Interviewer: How does a binder grip a surface that mixes exposed backbone groups, positively charged lysines and hydrophobic side chains? That is the problem at this site on the alpha subunit of a putative exonuclease V from Lactobacillaceae.

The target sequence is: MSGTRRLEKQFIILGGYSMCVLVVRNVIGTASASTPDKAKPFLDKLCNAVDLKTPTSVDFSGLSVLTTVFLNNSIGKLGSLYSVSELNKFIKLDASSLTTFQKKKVQMVMENAKQKLSQEEIKGEID

The starting 64-residue minibinder is: DQTLPKQIFEVLVDIIEAYKQAKKGDEETRKRNFKNLLFQIKDFSKSVKKILIIIYLFLMSLAN

Computed backbone of the complex, before any changes:
Amino acid sequence: MSGTRRLEKQFIILGGYSMCVLVVRNVIGTASASTPDKAKPFLDKLCNAVDLKTPTSVDFSGLSVLTTVFLNNSIGKLGSLYSVSELNKFIKLDASSLTTFQKKKVQMVMENAKQKLSQEEIKGEID
Amino acid sequence: DQTLPKQIFEVLVDIIEAYKQAKKGDEETRKRNFKNLLFQIKDFSKSVKKILIIIYLFLMSLAN
Repeated sequence: MSGTRRLEKQFIILGGYSMCVLVVRNVIGTASASTPDKAKPFLDKLCNAVDLKTPTSVDFSGLSVLTTVFLNNSIGKLGSLYSVSELNKFIKLDASSLTTFQKKKVQMVMENAKQKLSQEEIKGEID
Repeated sequence: DQTLPKQIFEVLVDIIEAYKQAKKGDEETRKRNFKNLLFQIKDFSKSVKKILIIIYLFLMSLAN
């Protein structure tokens, strides 16, 4: 029996860093961030990060496709679930992992989801 | 950093996903998807915008 591997697995689990950097490509298992079904596990991880008060950076690297449908069903739902204060504390979108075109898309999705929020607050979530 | 052909490809994928959602009949989602299309393409040339809007409207007509 490989008891050493069980201890290494337990240390990885006990390490508690699963929510410090959230790599979208890894969460959804594909480079195509395109459908609501793919958005669900990503949204679940985002909600967990906020619920567990774990500061988390979202990394969009490695995606060949990033659609507004996917975004509306993930980060676009956060404003309806949590306050701006909670989102500002725990969720940071890594702007360097997005192309210029993708950044505009993300900004628009966040603005539409938080219709009563100021543009400055939404832009602060993307840095 | 993204080339224009790559940007157009992402818009086309988004249009296809909007078509799939339209078949499910959520009118608020249909309106949001059209607004999102217009925003994504706002800086494209007039001819490219027109083509993409025609493709979108054609697919939405098929979703009915």

Designer: It meets the site with its first two helices and nearby loops. Every structure and binding effect here is computed, not measured.

Interviewer: Each trial is compared with the incumbent, the best design so far. Imagine a binder differing only by Gln7→Val and Phe39→Gln. How would its affinity compare?

Designer: Lower predicted affinity. Gln7 in helix 1 normally lies against target Phe101, and Phe39 in helix 2 against target Lys104 and Met108. The variant docks differently, with Val7 grazing target Pro36 and Val69, and Gln39 grazing target Ser32. Either substitution could unsettle the original fit.

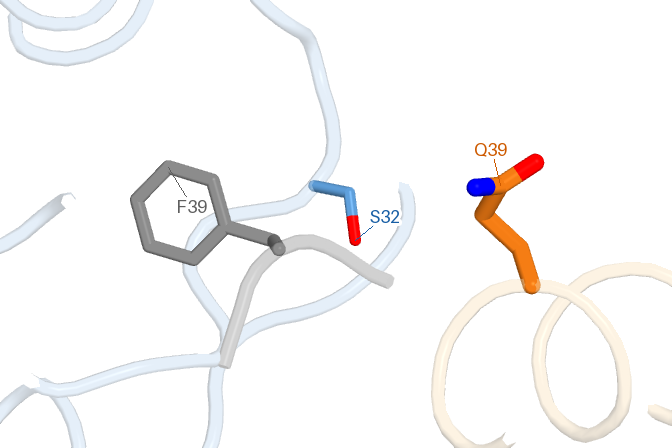
Phe39→Gln near target Ser32, with the old binder laid onto the new pose, the old side chain gray, the new orange and target residues blue. In every panel, a dashed line is a polar contact in that particular model; some don't hold up in repeat predictions, and the text doesn't count them.

Interviewer: What's the likely effect of Glu10→Gln with Phe39→Trp?

Designer: A large predicted loss in binding. Glu10 in helix 1 hydrogen-bonds to the target's Leu66 backbone and Gln102, and forms a salt bridge with its Lys105. Glutamine lacks the charge, while tryptophan may crowd the phenylalanine site. The variant has no reliable placement, so both explanations are inferences.

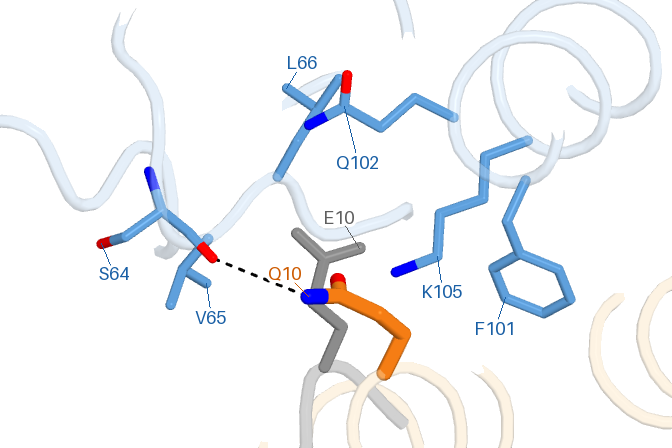
Glu10→Gln with target Val65, Leu66, Gln102 and Lys105.

Interviewer: Choose one label for Asp1→Glu, Lys35→Arg and Asn36→Gln: beneficial, detrimental or neutral.

Designer: Beneficial, by a large predicted margin, and all three carry forward. In helix 2, Asn36 touches target Met108 and hydrogen-bonds to target Asn112. The longer Gln36 keeps Met108, reaches target Thr68 and bonds to target Asn72 instead. Glu1 retains the hydrogen bonds to target Thr100 but loses packing, and position 35 makes no lasting contact either way. Glutamine's reach is a plausible cause, though this trial doesn't isolate it.

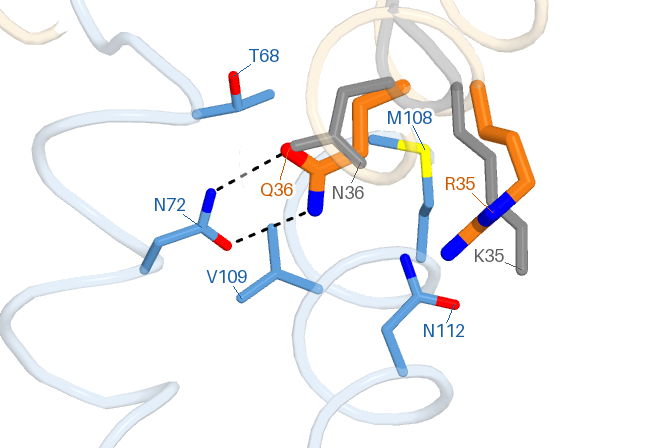
Asn36→Gln and Lys35→Arg with target Thr68, Asn72, Met108 and Asn112.

Interviewer: How would affinity compare if this incumbent carried Glu1→Ile and Asp43→Tyr?

Designer: It is predicted to be far lower. Both positions lie in loops. Ile1 lets go of target Thr100, and Tyr43 only brushes target Lys104, where aspartate makes a salt bridge. Binder Gln2 also loses its hydrogen bond to target Thr99. The bulkier, uncharged pair seems to offer little in exchange.

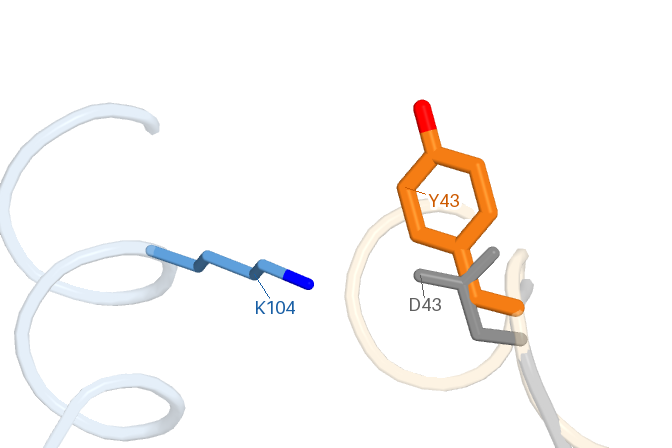
Asp43→Tyr beside target Lys104.

Interviewer: What would you expect from Glu1→His, Glu10→His and Gln21→Tyr?

Designer: A large computed loss, with no dependable pose. The original residues engage target Thr100, the region around target Lys105, and target Val69, respectively. Mostly neutral histidine is probably a poor substitute for the Glu10 carboxylate, but the other substitutions may contribute.

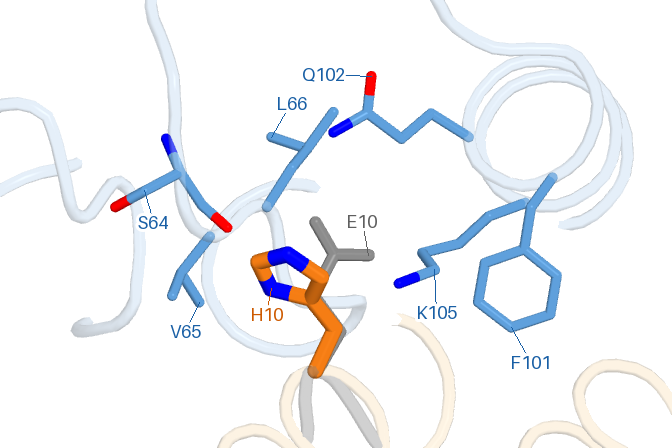
Glu10→His overlaid on the incumbent's pose, with target Leu66, Gln102 and Lys105.

Interviewer: Is Asp14→Tyr with Phe44→Tyr beneficial, detrimental or neutral?

Designer: Strongly detrimental in the prediction. Asp14 in helix 1 hydrogen-bonds to the backbone of target Thr68 and Val69 at the start of a helix, where free amide groups suit a small acid. Phe44, in a loop, rests on target Phe101. A ring at position 14 plausibly spoils that helix cap, though the variant's placement is too uncertain to tell.

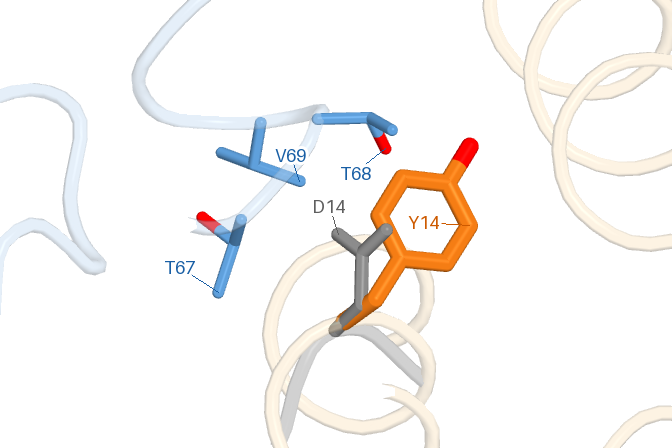
Asp14→Tyr overlaid on the incumbent's pose, with target Thr67, Thr68 and Val69.

Interviewer: Suppose only Leu37→Phe and Lys49→Arg are added. Where does affinity go?

Designer: Higher, as modelled, and this becomes the incumbent. Neither position, in helices 2 and 3 respectively, holds a steady target contact before or after. Binder Gln36 gains a hydrogen bond to target Asn112, perhaps through a shift in helix packing, but direct contacts at the substituted sites don't explain the gain.

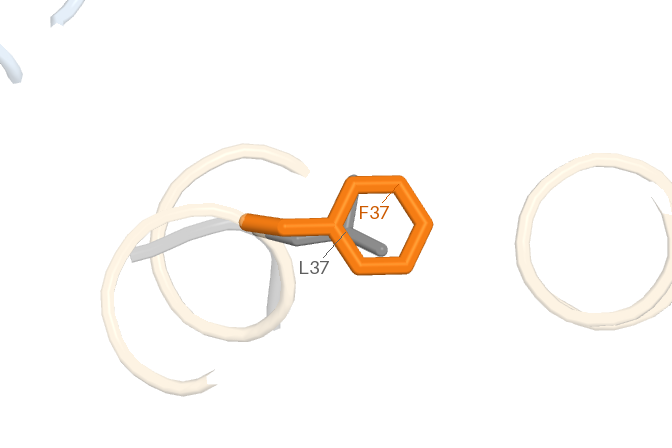
Leu37→Phe, with no target residue near enough to draw.

Interviewer: What's the likely effect of Glu10→Pro, Glu17→Leu and Glu28→Tyr?

Designer: A large drop in predicted binding, without a trustworthy pose. Proline removes the Glu10 carboxylate and may distort helix 1. Glu17 normally lies along target Ser34, Thr35 and Val69, while Glu28 in helix 2 has no regular partner. Their contributions can't be separated.

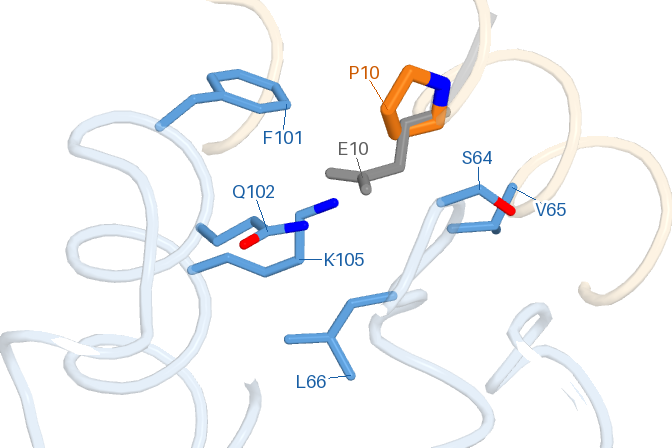
Glu10→Pro overlaid on the incumbent's pose, with target Val65, Leu66 and Lys105.

Interviewer: Which label fits Asp26→Ser with Gln36→Asn?

Designer: Detrimental, by prediction. Asn36 still touches target Thr68 and Met108 but lacks glutamine's hydrogen bonds to target Asn72 and Asn112. Binder Arg32 also comes off Asn72. Loop position 26 has no lasting contact in either form, so the shorter amide is the likelier cause, consistent with the earlier gain when it is lengthened.

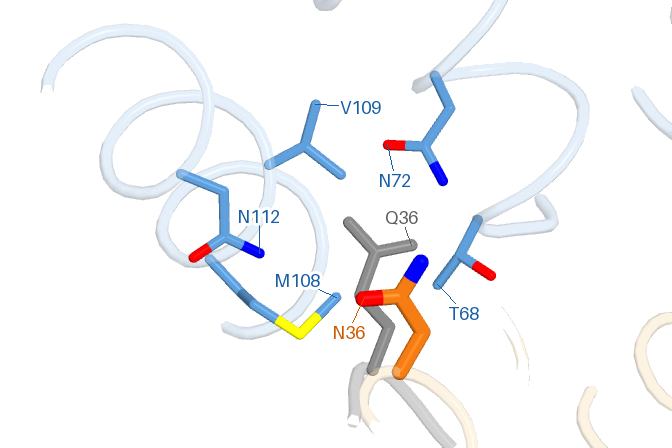
Gln36→Asn with target Thr68, Asn72, Met108 and Asn112.

Interviewer: Imagine the incumbent with Glu10→Met and Asp14→Lys. How does its affinity compare?

Designer: Far lower predicted affinity, and no clear docking arrangement. Methionine cannot replace the salt bridge to target Lys105, and lysine brings positive charge to a target helix end that favors negative charge. Removing both acids probably dismantles the polar center of the interface.

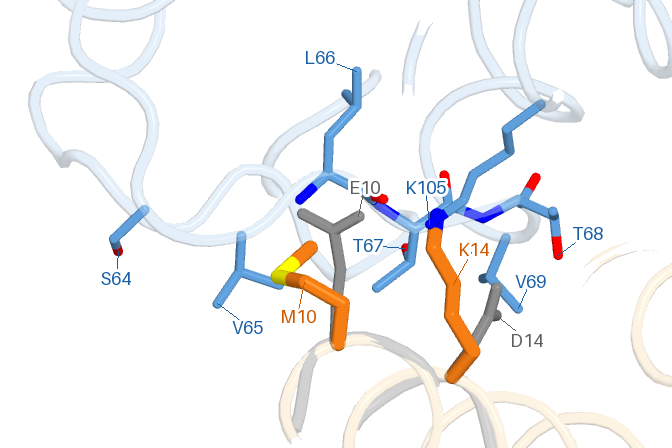
Glu10→Met and Asp14→Lys overlaid on the incumbent's pose, with target Leu66, Thr68 and Lys105.

Interviewer: What is likely to follow from Asp14→Ser and Gln40→Lys?

Designer: A large modelled loss. Serine is shorter than aspartate and neutral, so it may cap the target helix poorly. Gln40 in helix 2 sits against target Thr68 and hydrogen-bonds to target Lys105, which could repel an incoming lysine. No reliable pose is available to check either idea.

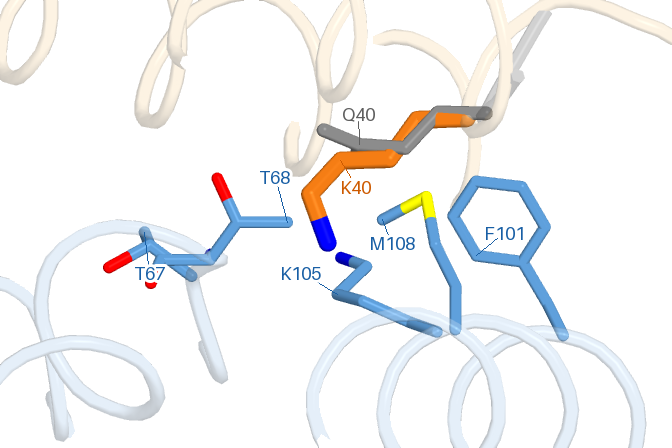
Gln40→Lys overlaid on the incumbent's pose, with target Thr68, Lys105 and Met108.

Interviewer: Beneficial, detrimental or neutral for Gln2→Asn, Asp14→Ile and Asp43→Gln?

Designer: Predicted to be heavily detrimental, with the placement unresolved. Isoleucine's side chain cannot hydrogen-bond to target Thr68 or Val69, Gln43 has no charge to pair with target Lys104, and Asn2 may fall short of target Thr99. Any of these could matter.

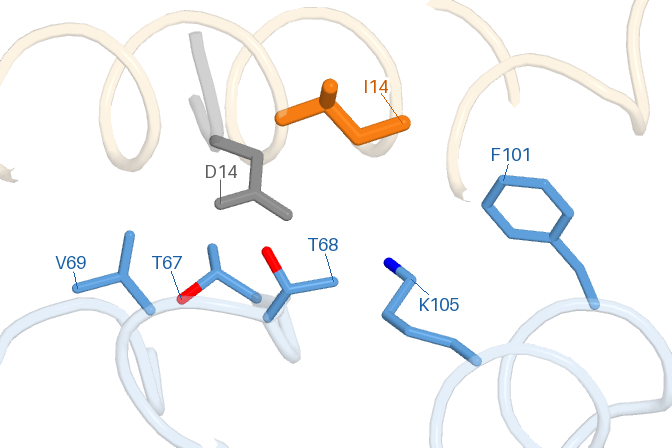
Asp14→Ile overlaid on the incumbent's pose, with target Thr67, Thr68 and Val69.

Interviewer: How would a version with Arg32→Met and Phe39→Asn compare?

Designer: Its expected affinity is lower. Met32 in helix 2 touches target Asn72, as arginine does. Asn39 keeps target Met108 but loses target Lys104, and binder Gln36 loses its packing against target Thr68 and its bond to target Asn112. The phenyl ring probably spans the methionine and the lysine's hydrocarbon stem better than an amide, which also fits the earlier Gln39 variant.

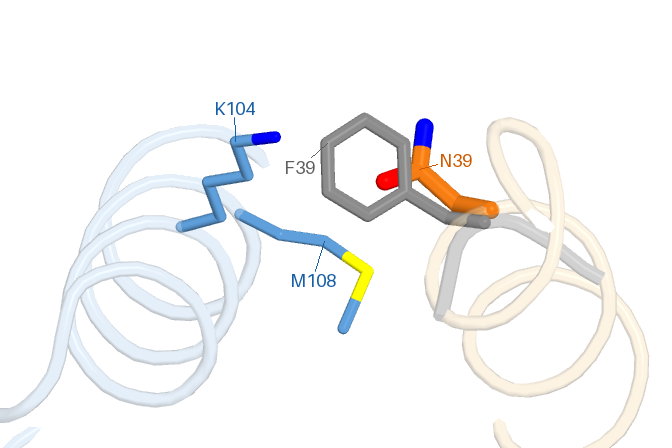
Phe39→Asn with target Lys104 and Met108.

Interviewer: What's the likely effect of Glu17→Val, Ala18→Ile and Leu57→Ser?

Designer: No real change in predicted binding, so the incumbent stays. Val17 covers target Ser34, Thr35 and Val69 as glutamate does, suggesting that charge is dispensable here. Position 18 only skims the target either way, and position 57 in helix 3 has no steady contact. Binder Gln21 trades target Val69 for Pro36, while binder Glu10 and Val13 shed some packing without evident net cost.

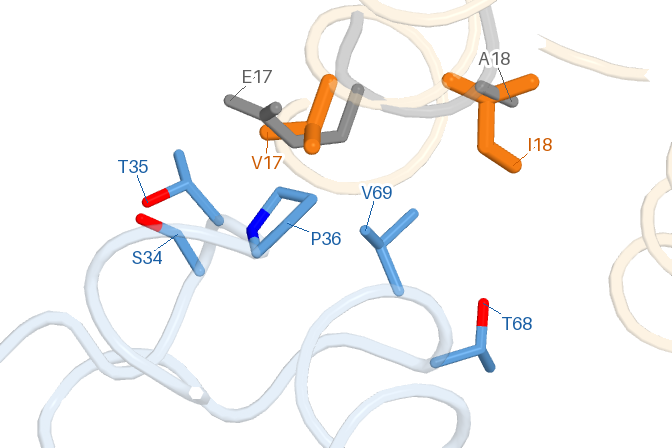
Glu17→Val and Ala18→Ile with target Ser34, Thr35, Thr68 and Val69.

Interviewer: Choose a label for Glu10→Gln with Asp14→Glu.

Designer: Detrimental, as computed. Gln10 hydrogen-bonds to the backbone of target Ser64 and Leu66 but loses target Gln102 and Lys105. Glu14 takes over the Lys105 salt bridge and keeps target Thr68, yet gives up the backbone bond to target Val69. That partial compensation may explain why the loss is milder than in the other trials altering these acids.

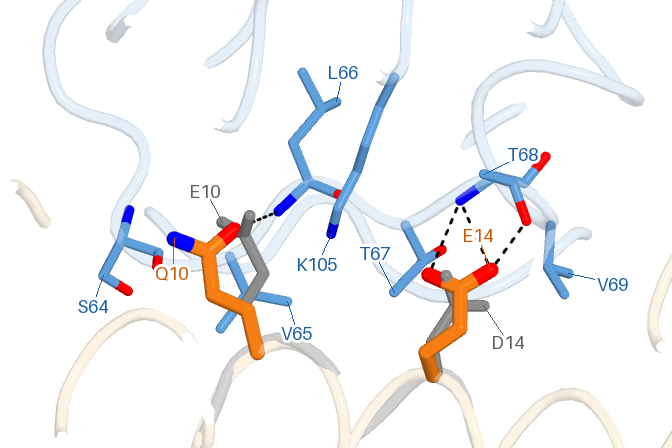
Glu10→Gln and Asp14→Glu with target Ser64, Leu66, Thr68, Val69 and Lys105.

Interviewer: Picture the incumbent with Gln2→Met and Gln40→Arg. How would affinity compare?

Designer: Far lower in the prediction, with no settled pose. Methionine cannot reproduce glutamine's hydrogen bonding with target Thr99, and arginine would put a bulky positive group beside target Lys105. Repulsion would fit the earlier Lys40 variant too, although neither trial changes position 40 alone.

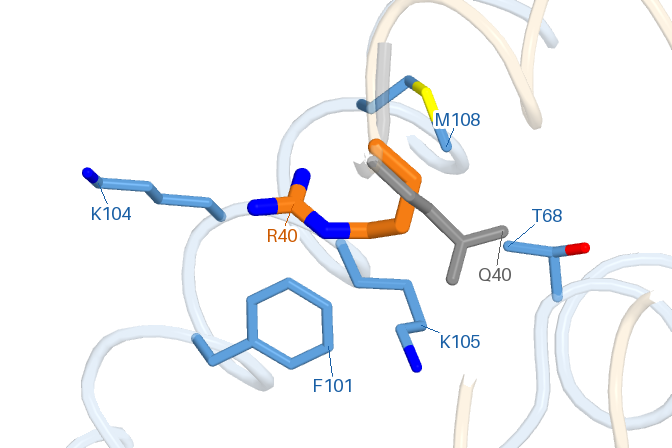
Gln40→Arg overlaid on the incumbent's pose, with target Thr68, Lys104, Lys105 and Met108.

Interviewer: Which design comes out best overall?

Designer: The one carrying Asp1→Glu, Lys35→Arg, Asn36→Gln, Leu37→Phe and Lys49→Arg. It is predicted to bind far better than the start, with a confidently modelled interface.

Its sequence is: EQTLPKQIFEVLVDIIEAYKQAKKGDEETRKRNFRQFLFQIKDFSKSVRKILIIIYLFLMSLAN

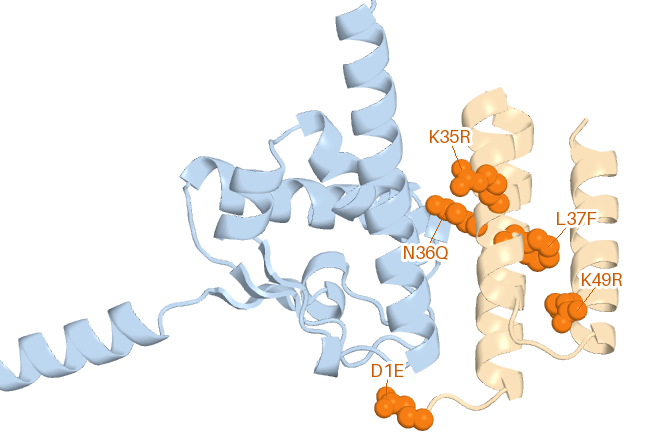
The final complex, with the target pale blue, the binder pale orange and side chains differing from the start as orange spheres.

Interviewer: What does this target want from a binder?

Designer: The predictions favor acids on helix 1: Glu10 to link the target's Leu66 backbone, Gln102 and Lys105, and Asp14 to cap the target helix at Thr68 and Val69. On helix 2, they favor a long amide at 36 to reach target Asn72 and Asn112, phenylalanine at 39 across target Lys104 and Met108, and neutral glutamine at 40. Around these, binder Asp43 pairs with target Lys104, binder Gln2 bonds to target Thr99, and binder Gln7, Val11 and Phe44 surround target Phe101. Binder position 17 appears to tolerate a nonpolar replacement.

Because the substitutions come in groups, these preferences are inferences. The predictions argue against removing either central acid, shortening Gln36, swapping Phe39 for an amide, or placing a positive charge at position 40.